The target is holo-[acyl-carrier-protein] synthase.

Target sequence: MIQGIGVDIIKIERIKKAIERSGKGFIDRVFTIGEQNYCLSMKNKFQHFAVRFAAKEAVLKTFGLGWNSISWKSIEVVNDENGSPMVILHGKIKTVSPGKMFISLSHFEEYAIAFVILEKS

Starting nanobody binder, numbered sequentially: QVQLVESGGGLVQAGGSLRLSCGASGTSVSDYDMGWYRQASGKQRELVASIFTDGGTDYADSVKGRFTISRDNAKNTVYLQMNSLKPEDTAVYYCKADDTKDPEGDDYWGQGTQVTVSS

A model of the two together, with the target as the first chain:
Amino acid sequence: MIQGIGVDIIKIERIKKAIERSGKGFIDRVFTIGEQNYCLSMKNKFQHFAVRFAAKEAVLKTFGLGWNSISWKSIEVVNDENGSPMVILHGKIKTVSPGKMFISLSHFEEYAIAFVILEKS
Amino acid sequence: QVQLVESGGGLVQAGGSLRLSCGASGTSVSDYDMGWYRQASGKQRELVASIFTDGGTDYADSVKGRFTISRDNAKNTVYLQMNSLKPEDTAVYYCKADDTKDPEGDDYWGQGTQVTVSS
């Protein structure tokens, strides 16, 4: 049974400006070491950072939560062996998740979008 | 306002252990993502361990299984337990506090503590 749906869209330029303004500071606040390694290995690094930022927002929307007591890094986007995105949860949000998450990521021109479904087992 | 002070560095033989402490003032360590960074001579500062406001942790591959980050809210202190130390762990270690409510906000850094691992 679907428990929640989350979507978020963001301008890639916002993430680019945040990284250019704050450098490693912004990157370290928002992204896990694994996410950073993946994004920095890609030629379109700002696109990959932006879609992960949108993904974290979309995940929170499936719970009906805000960023009150949850670290950005407690929601990690990884790629499986086939290159498909997956969500790994850490910390408190991992223990309260009632099921599986499914995620789809896309980008077009200046925008990145993430779509998440939370399904109770 | 927010001040971080590292301690516990020193000289240690390879294979040995050290425990670094980061004492905070002007805020509670429970309100921030806390991290340990290190900078070896001539290299860029790198994140080695992080503990999130909600209890999650993240480690660099080079220290996984050897280093453990922890937080004691009663003492307002974050620790880095470093075991099985190697010469490549030699660096200045810095504590950092990140405000998770504003991803574009300010960073707070300690002054650093030297760790030297002899072979």

All structures and mutation effects here are inferred from computer predictions, not measured.

## Step 1: D33E

Problem: Can I make the binder mutation D33E without losing binding?

Solution: No, predicted binding drops sharply. In CDR1, D33 hydrogen-bonds to target S71 and forms a salt bridge with target K73. Glutamate keeps the charge but reaches further, and no reliable complex emerges, suggesting that length matters here.

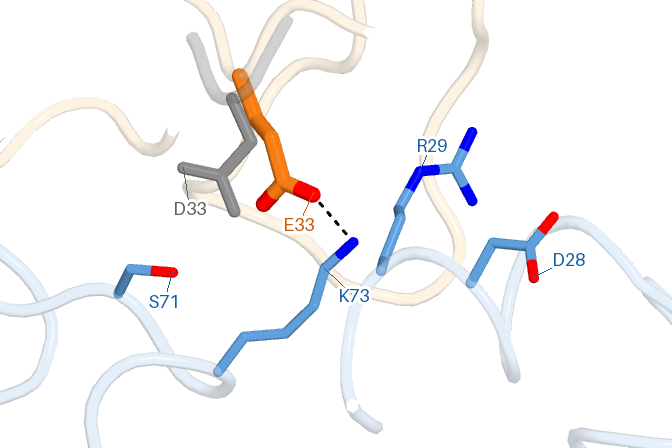
D33E near target D28, R29, S71 and K73, with the old side chain gray, the new one orange and target residues blue. Dashes in these pictures mark polar contacts in a single prediction; the description keeps to bonds found in a majority of the models.

## Step 2: G56K

Problem: Is G56K harmful or helpful?

Solution: Very harmful, the prediction suggests. G56 in CDR2 only grazes target G91, yet lysine leaves the binder's placement uncertain. The loop may need glycine's compactness or backbone freedom.

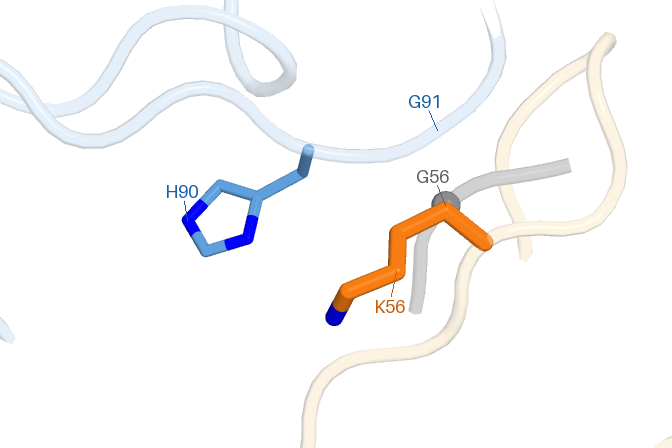
G56K beside target H90 and G91.

## Step 3: D98E

Problem: Does the D98E variant hold the target more tightly?

Solution: Seemingly not; its predicted grip stays similar. This CDR3 residue still rests against target R29, and glutamate adds a salt bridge to target K73 without clear benefit. D98 stays.

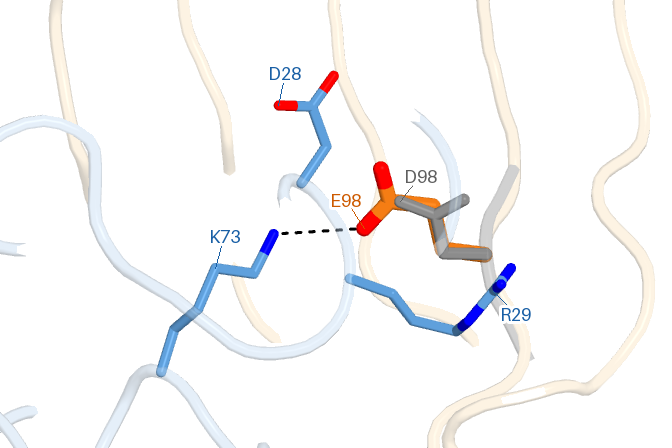
D98E with target D28, R29 and K73.

## Step 4: T100D

Problem: Is the T100D variant a stronger or weaker binder than the best design so far?

Solution: Weaker, as modelled. Either residue at this CDR3 position hydrogen-bonds to target W72 through its backbone. Aspartate thus adds charge without a new partner, while binder S50 loses its hydrogen bond to target K73.

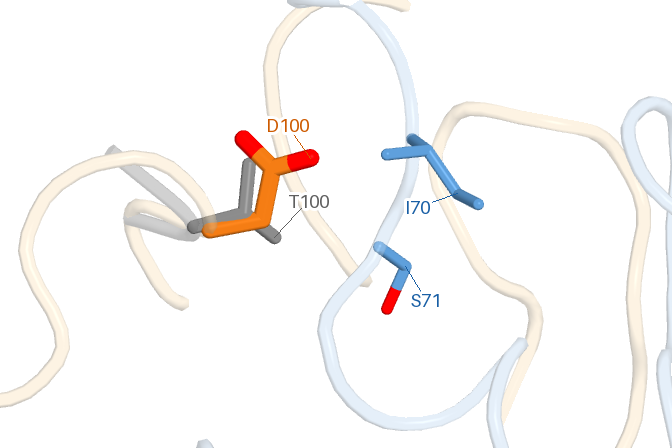
T100D near target I70 and S71.

## Step 5: S50F

Problem: Is S50F bad news for binding?

Solution: Yes, predicted binding suffers badly. In CDR2, a hydrogen bond to target K73 gives way to a ring lying against that lysine, and binder D58 loses touch with target T32. The spot probably suits a small polar residue better than a bulky one.

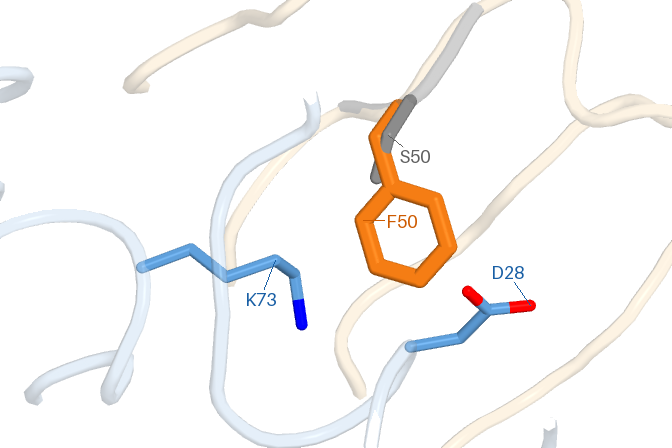
S50F with target D28 and K73.

## Step 6: G55K

Problem: Can I make G55K without losing binding?

Solution: No, binding is expected to drop. Glycine and lysine alike only brush target G91, so the contacts do not explain the decline. Glycine may suit the bend of CDR2.

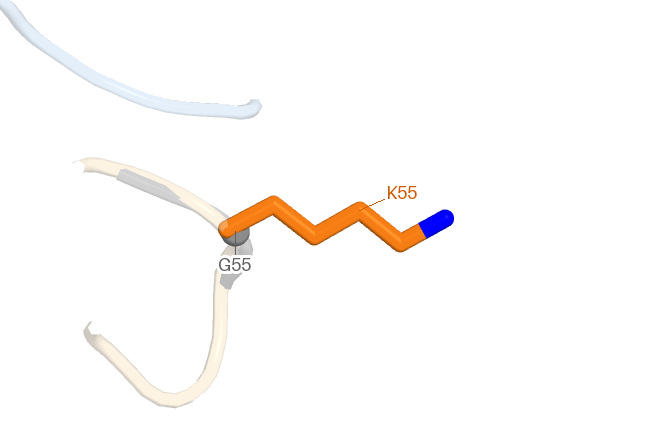
G55K, with no target residue close enough to draw.

## Step 7: D58I

Problem: Is D58I harmful or helpful?

Solution: Very harmful, by prediction. D58 in CDR2 sits against target T32 and I33 and hydrogen-bonds to the I33 backbone. Isoleucine's side chain cannot make that bond, which may be why no dependable binding arrangement appears.

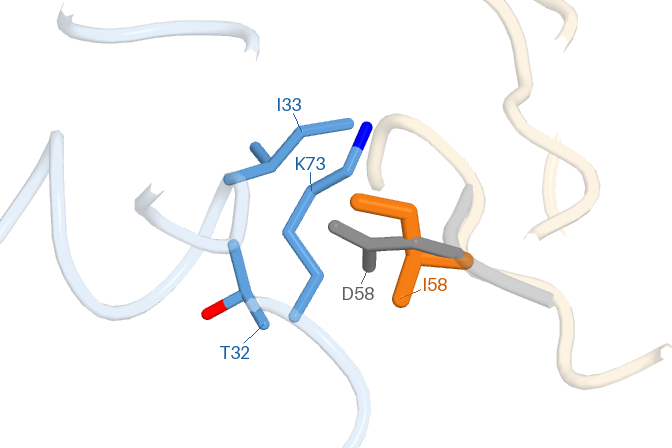
D58I, laid onto the earlier design's pose, with target T32, I33 and K73.

## Step 8: T53D

Problem: Does the T53D variant hold the target more tightly?

Solution: Seemingly not; its modelled grip loosens. T53 in CDR2 skims target S69, I70 and S71, and aspartate skims only the last two. Such light contacts explain little, though an unpaired charge may be costly.

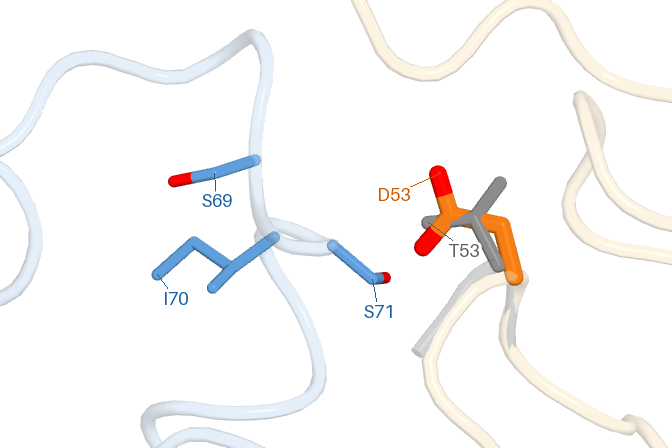
T53D beside target S69, I70 and S71.

## Step 9: D33T

Problem: Is the D33T variant stronger or weaker than the best design so far?

Solution: Much weaker, in the prediction. Threonine loses the bonds to target S71 and K73 and finds no stable replacement. The binder shifts, and its framework residues Y37 and L47 lose their hydrogen bond to target D28 and packing on target I33, respectively. Together with D33E, this suggests that both charge and length matter.

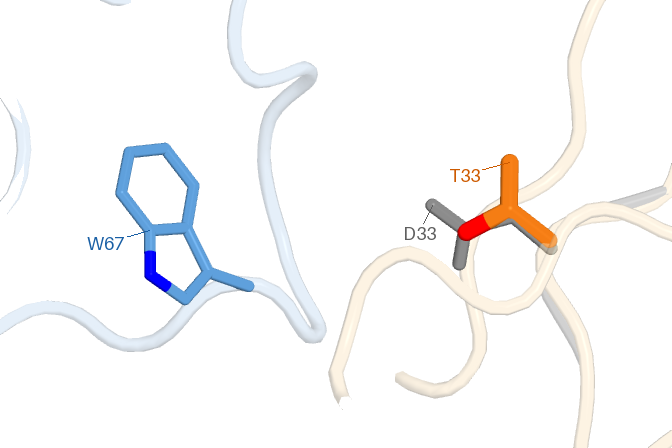
D33T near target W67, with the old binder laid onto the new pose.

## Step 10: F52W

Problem: Is F52W bad news for binding?

Solution: No, good news: predicted binding rises. The larger CDR2 ring keeps its contacts with target S71, K73 and S74 and also reaches H90. Binder D54 gains a hydrogen bond to the target S71 backbone, and binder P103 meets target F53. Broader coverage plausibly outweighs the lost contacts of binder S50 with target K73 and binder D58 with target T32. This becomes the best design so far.

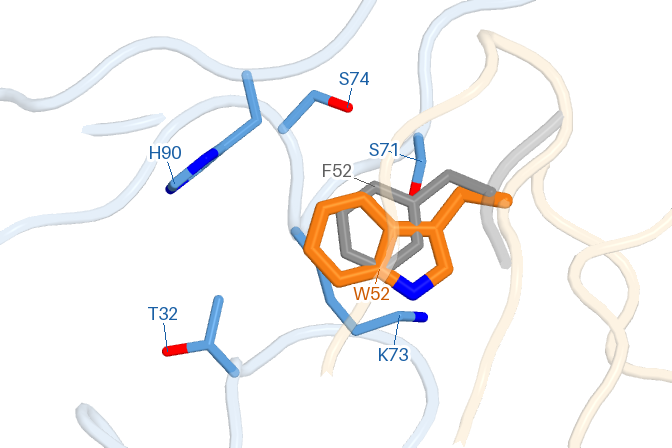
F52W with target T32, S71, K73, S74 and H90.

## Step 11: G56D

Problem: Can I add G56D without losing binding?

Solution: No, computed binding falls steeply. Aspartate only grazes target H90 and G91. Binder T53 gains hydrogen bonds to the target backbone, but binder W52 loses target S74 and H90, and binder L47 loses target I33. Both charges fare badly here, so the trouble may be having a side chain at all.

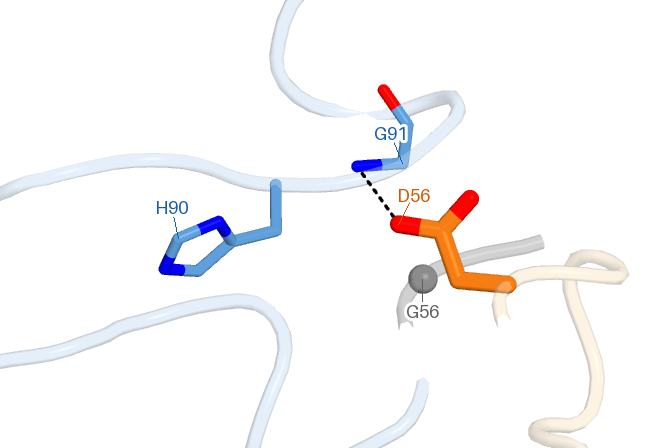
G56D beside target H90 and G91.

## Step 12: D98R

Problem: Is D98R harmful or helpful?

Solution: Very harmful, according to the model, which finds no convincing complex. D98 lies against target R29, with target K73 nearby. Since glutamate is tolerated, arginine's positive charge probably clashes with this positive patch.

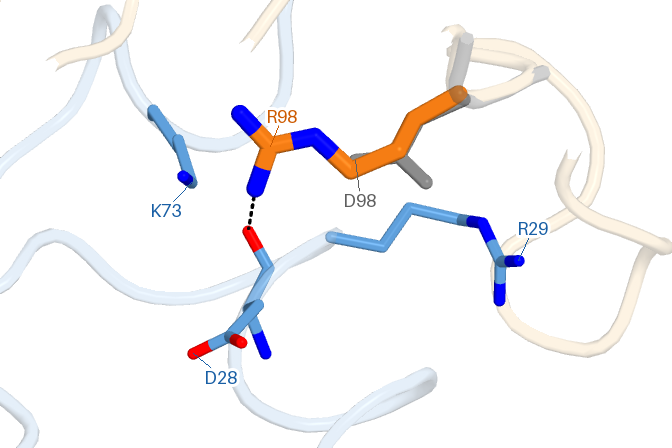
D98R with target D28, R29 and K73.

## Step 13: T100G

Problem: Does the T100G variant hold the target more tightly?

Solution: Seemingly yes; its predicted grip tightens. Glycine bonds to target W72 backbone to backbone. Binder K101 now settles against target W67 and N68, and binder D33 against target K73, although binder E104 loses target R14, A18 and F26. Removing the side chain may let CDR3 fit more closely. With F52W retained, this becomes the best design so far.

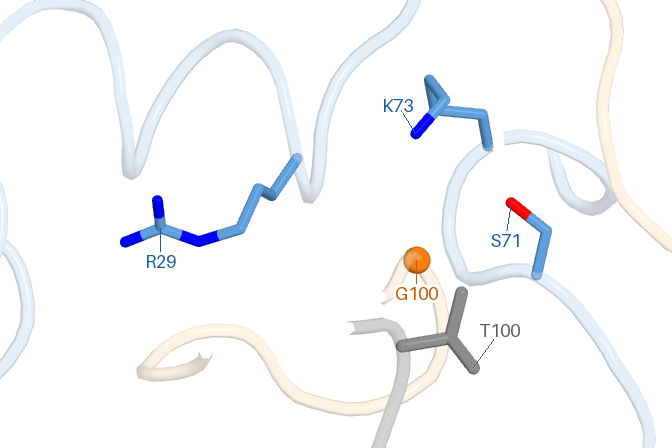
T100G near target R29, S71 and K73.

## Step 14: D107T

Problem: Is the D107T variant stronger or weaker than the best design so far?

Solution: Weaker, as computed. In CDR3, a salt bridge to target R29 becomes a hydrogen bond, and binder D33 packs less closely with target K73. New salt bridges from binder K96 and D98 to target D28 and R29, respectively, apparently do not compensate.

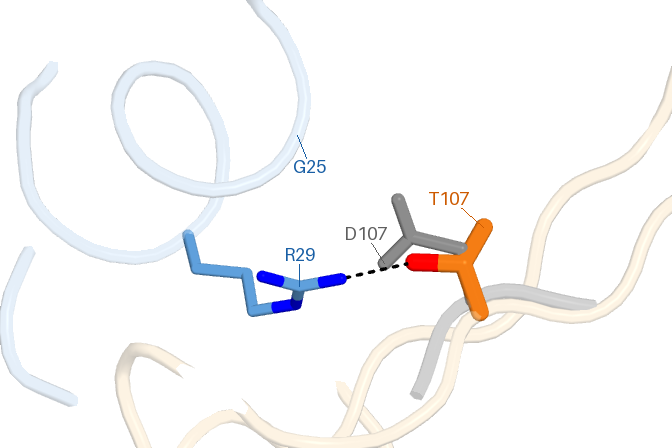
D107T with target G25 and R29.

## Step 15: G100V

Problem: Is G100V bad news for binding?

Solution: Yes, modelled binding suffers. Valine keeps a backbone hydrogen bond to target W72 and adds contact with S71, while binder E104 regains target R14 and F26. However, binder K101 loses its contact with target W67 and its backbone bond to W72. Glycine beats threonine too, and aspartate trails threonine, so a side chain here probably hinders the loop's fit.

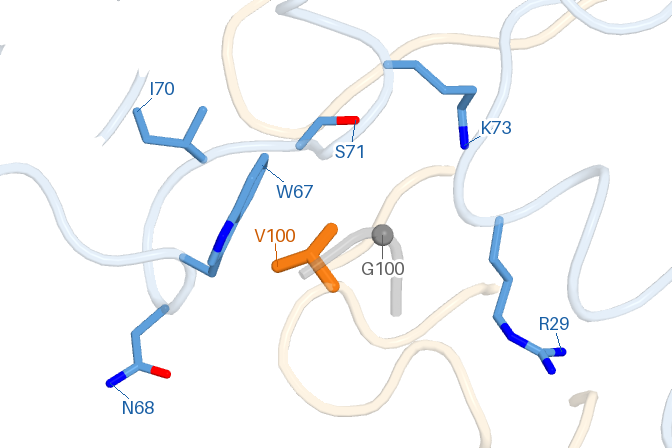
G100V with target R29, W67, N68, I70, S71 and K73.

## Step 16: D99G

Problem: Can I add D99G without losing binding?

Solution: No, predicted binding drops. D99 in CDR3 scarcely meets target R29, and glycine makes no lasting contact. Yet binder G100 loses its backbone bond to target W72, binder K101 loses target W67, and binder P103 loses target V30. D99 may help hold the loop in shape.

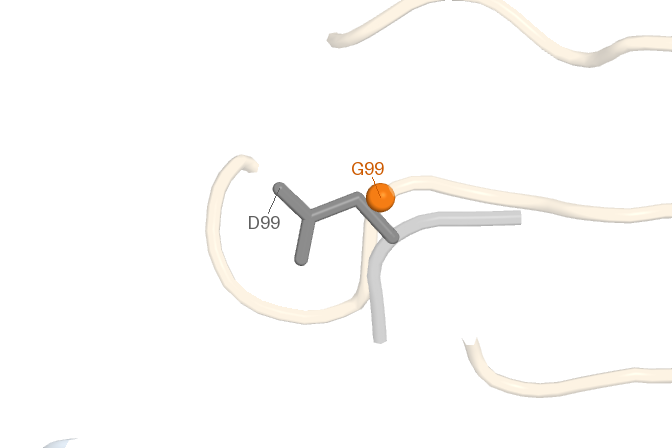
D99G, with no target residue close enough to draw.

## What the predictions favor

The best design overall carries F52W and T100G. It has a confidently modelled interface and is predicted to bind far better than the starting nanobody.

Final sequence: QVQLVESGGGLVQAGGSLRLSCGASGTSVSDYDMGWYRQASGKQRELVASIWTDGGTDYADSVKGRFTISRDNAKNTVYLQMNSLKPEDTAVYYCKADDGKDPEGDDYWGQGTQVTVSS

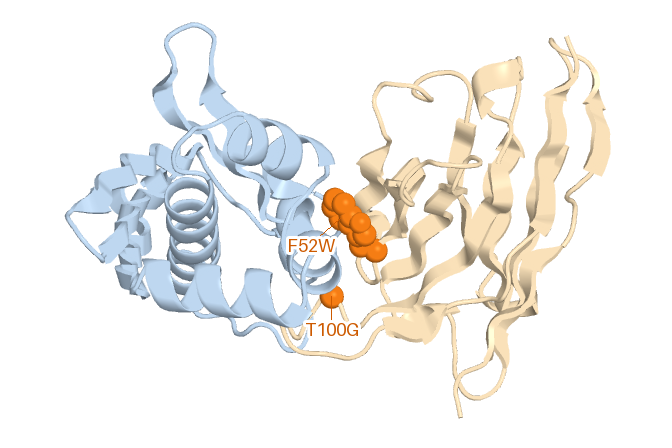
The final complex, with the target pale blue, the binder pale orange and side chains that differ from the start as orange spheres.

The predictions favor acidic binder residues facing the target's positive charges: aspartate specifically at 33 for K73, aspartate at 107 for R29, and either acid at 98 between them. They favor tryptophan at binder position 52, spanning target S71, K73, S74 and H90, and aspartate at 58 for the target I33 backbone. Glycine at binder position 100 appears to let CDR3 lie along target W67 to W72.

Binder Y37, L47, D54, P103, E104 and G105 also carry the modelled interface, though no alternatives are tested there.

On the binder, the predictions argue against bulk at 50, positive charge at 98, a hydrophobic replacement at 58, and aspartate at 53 or 100. They also favor keeping G55, G56 and D99, which hardly touch the target but may shape the loops that do.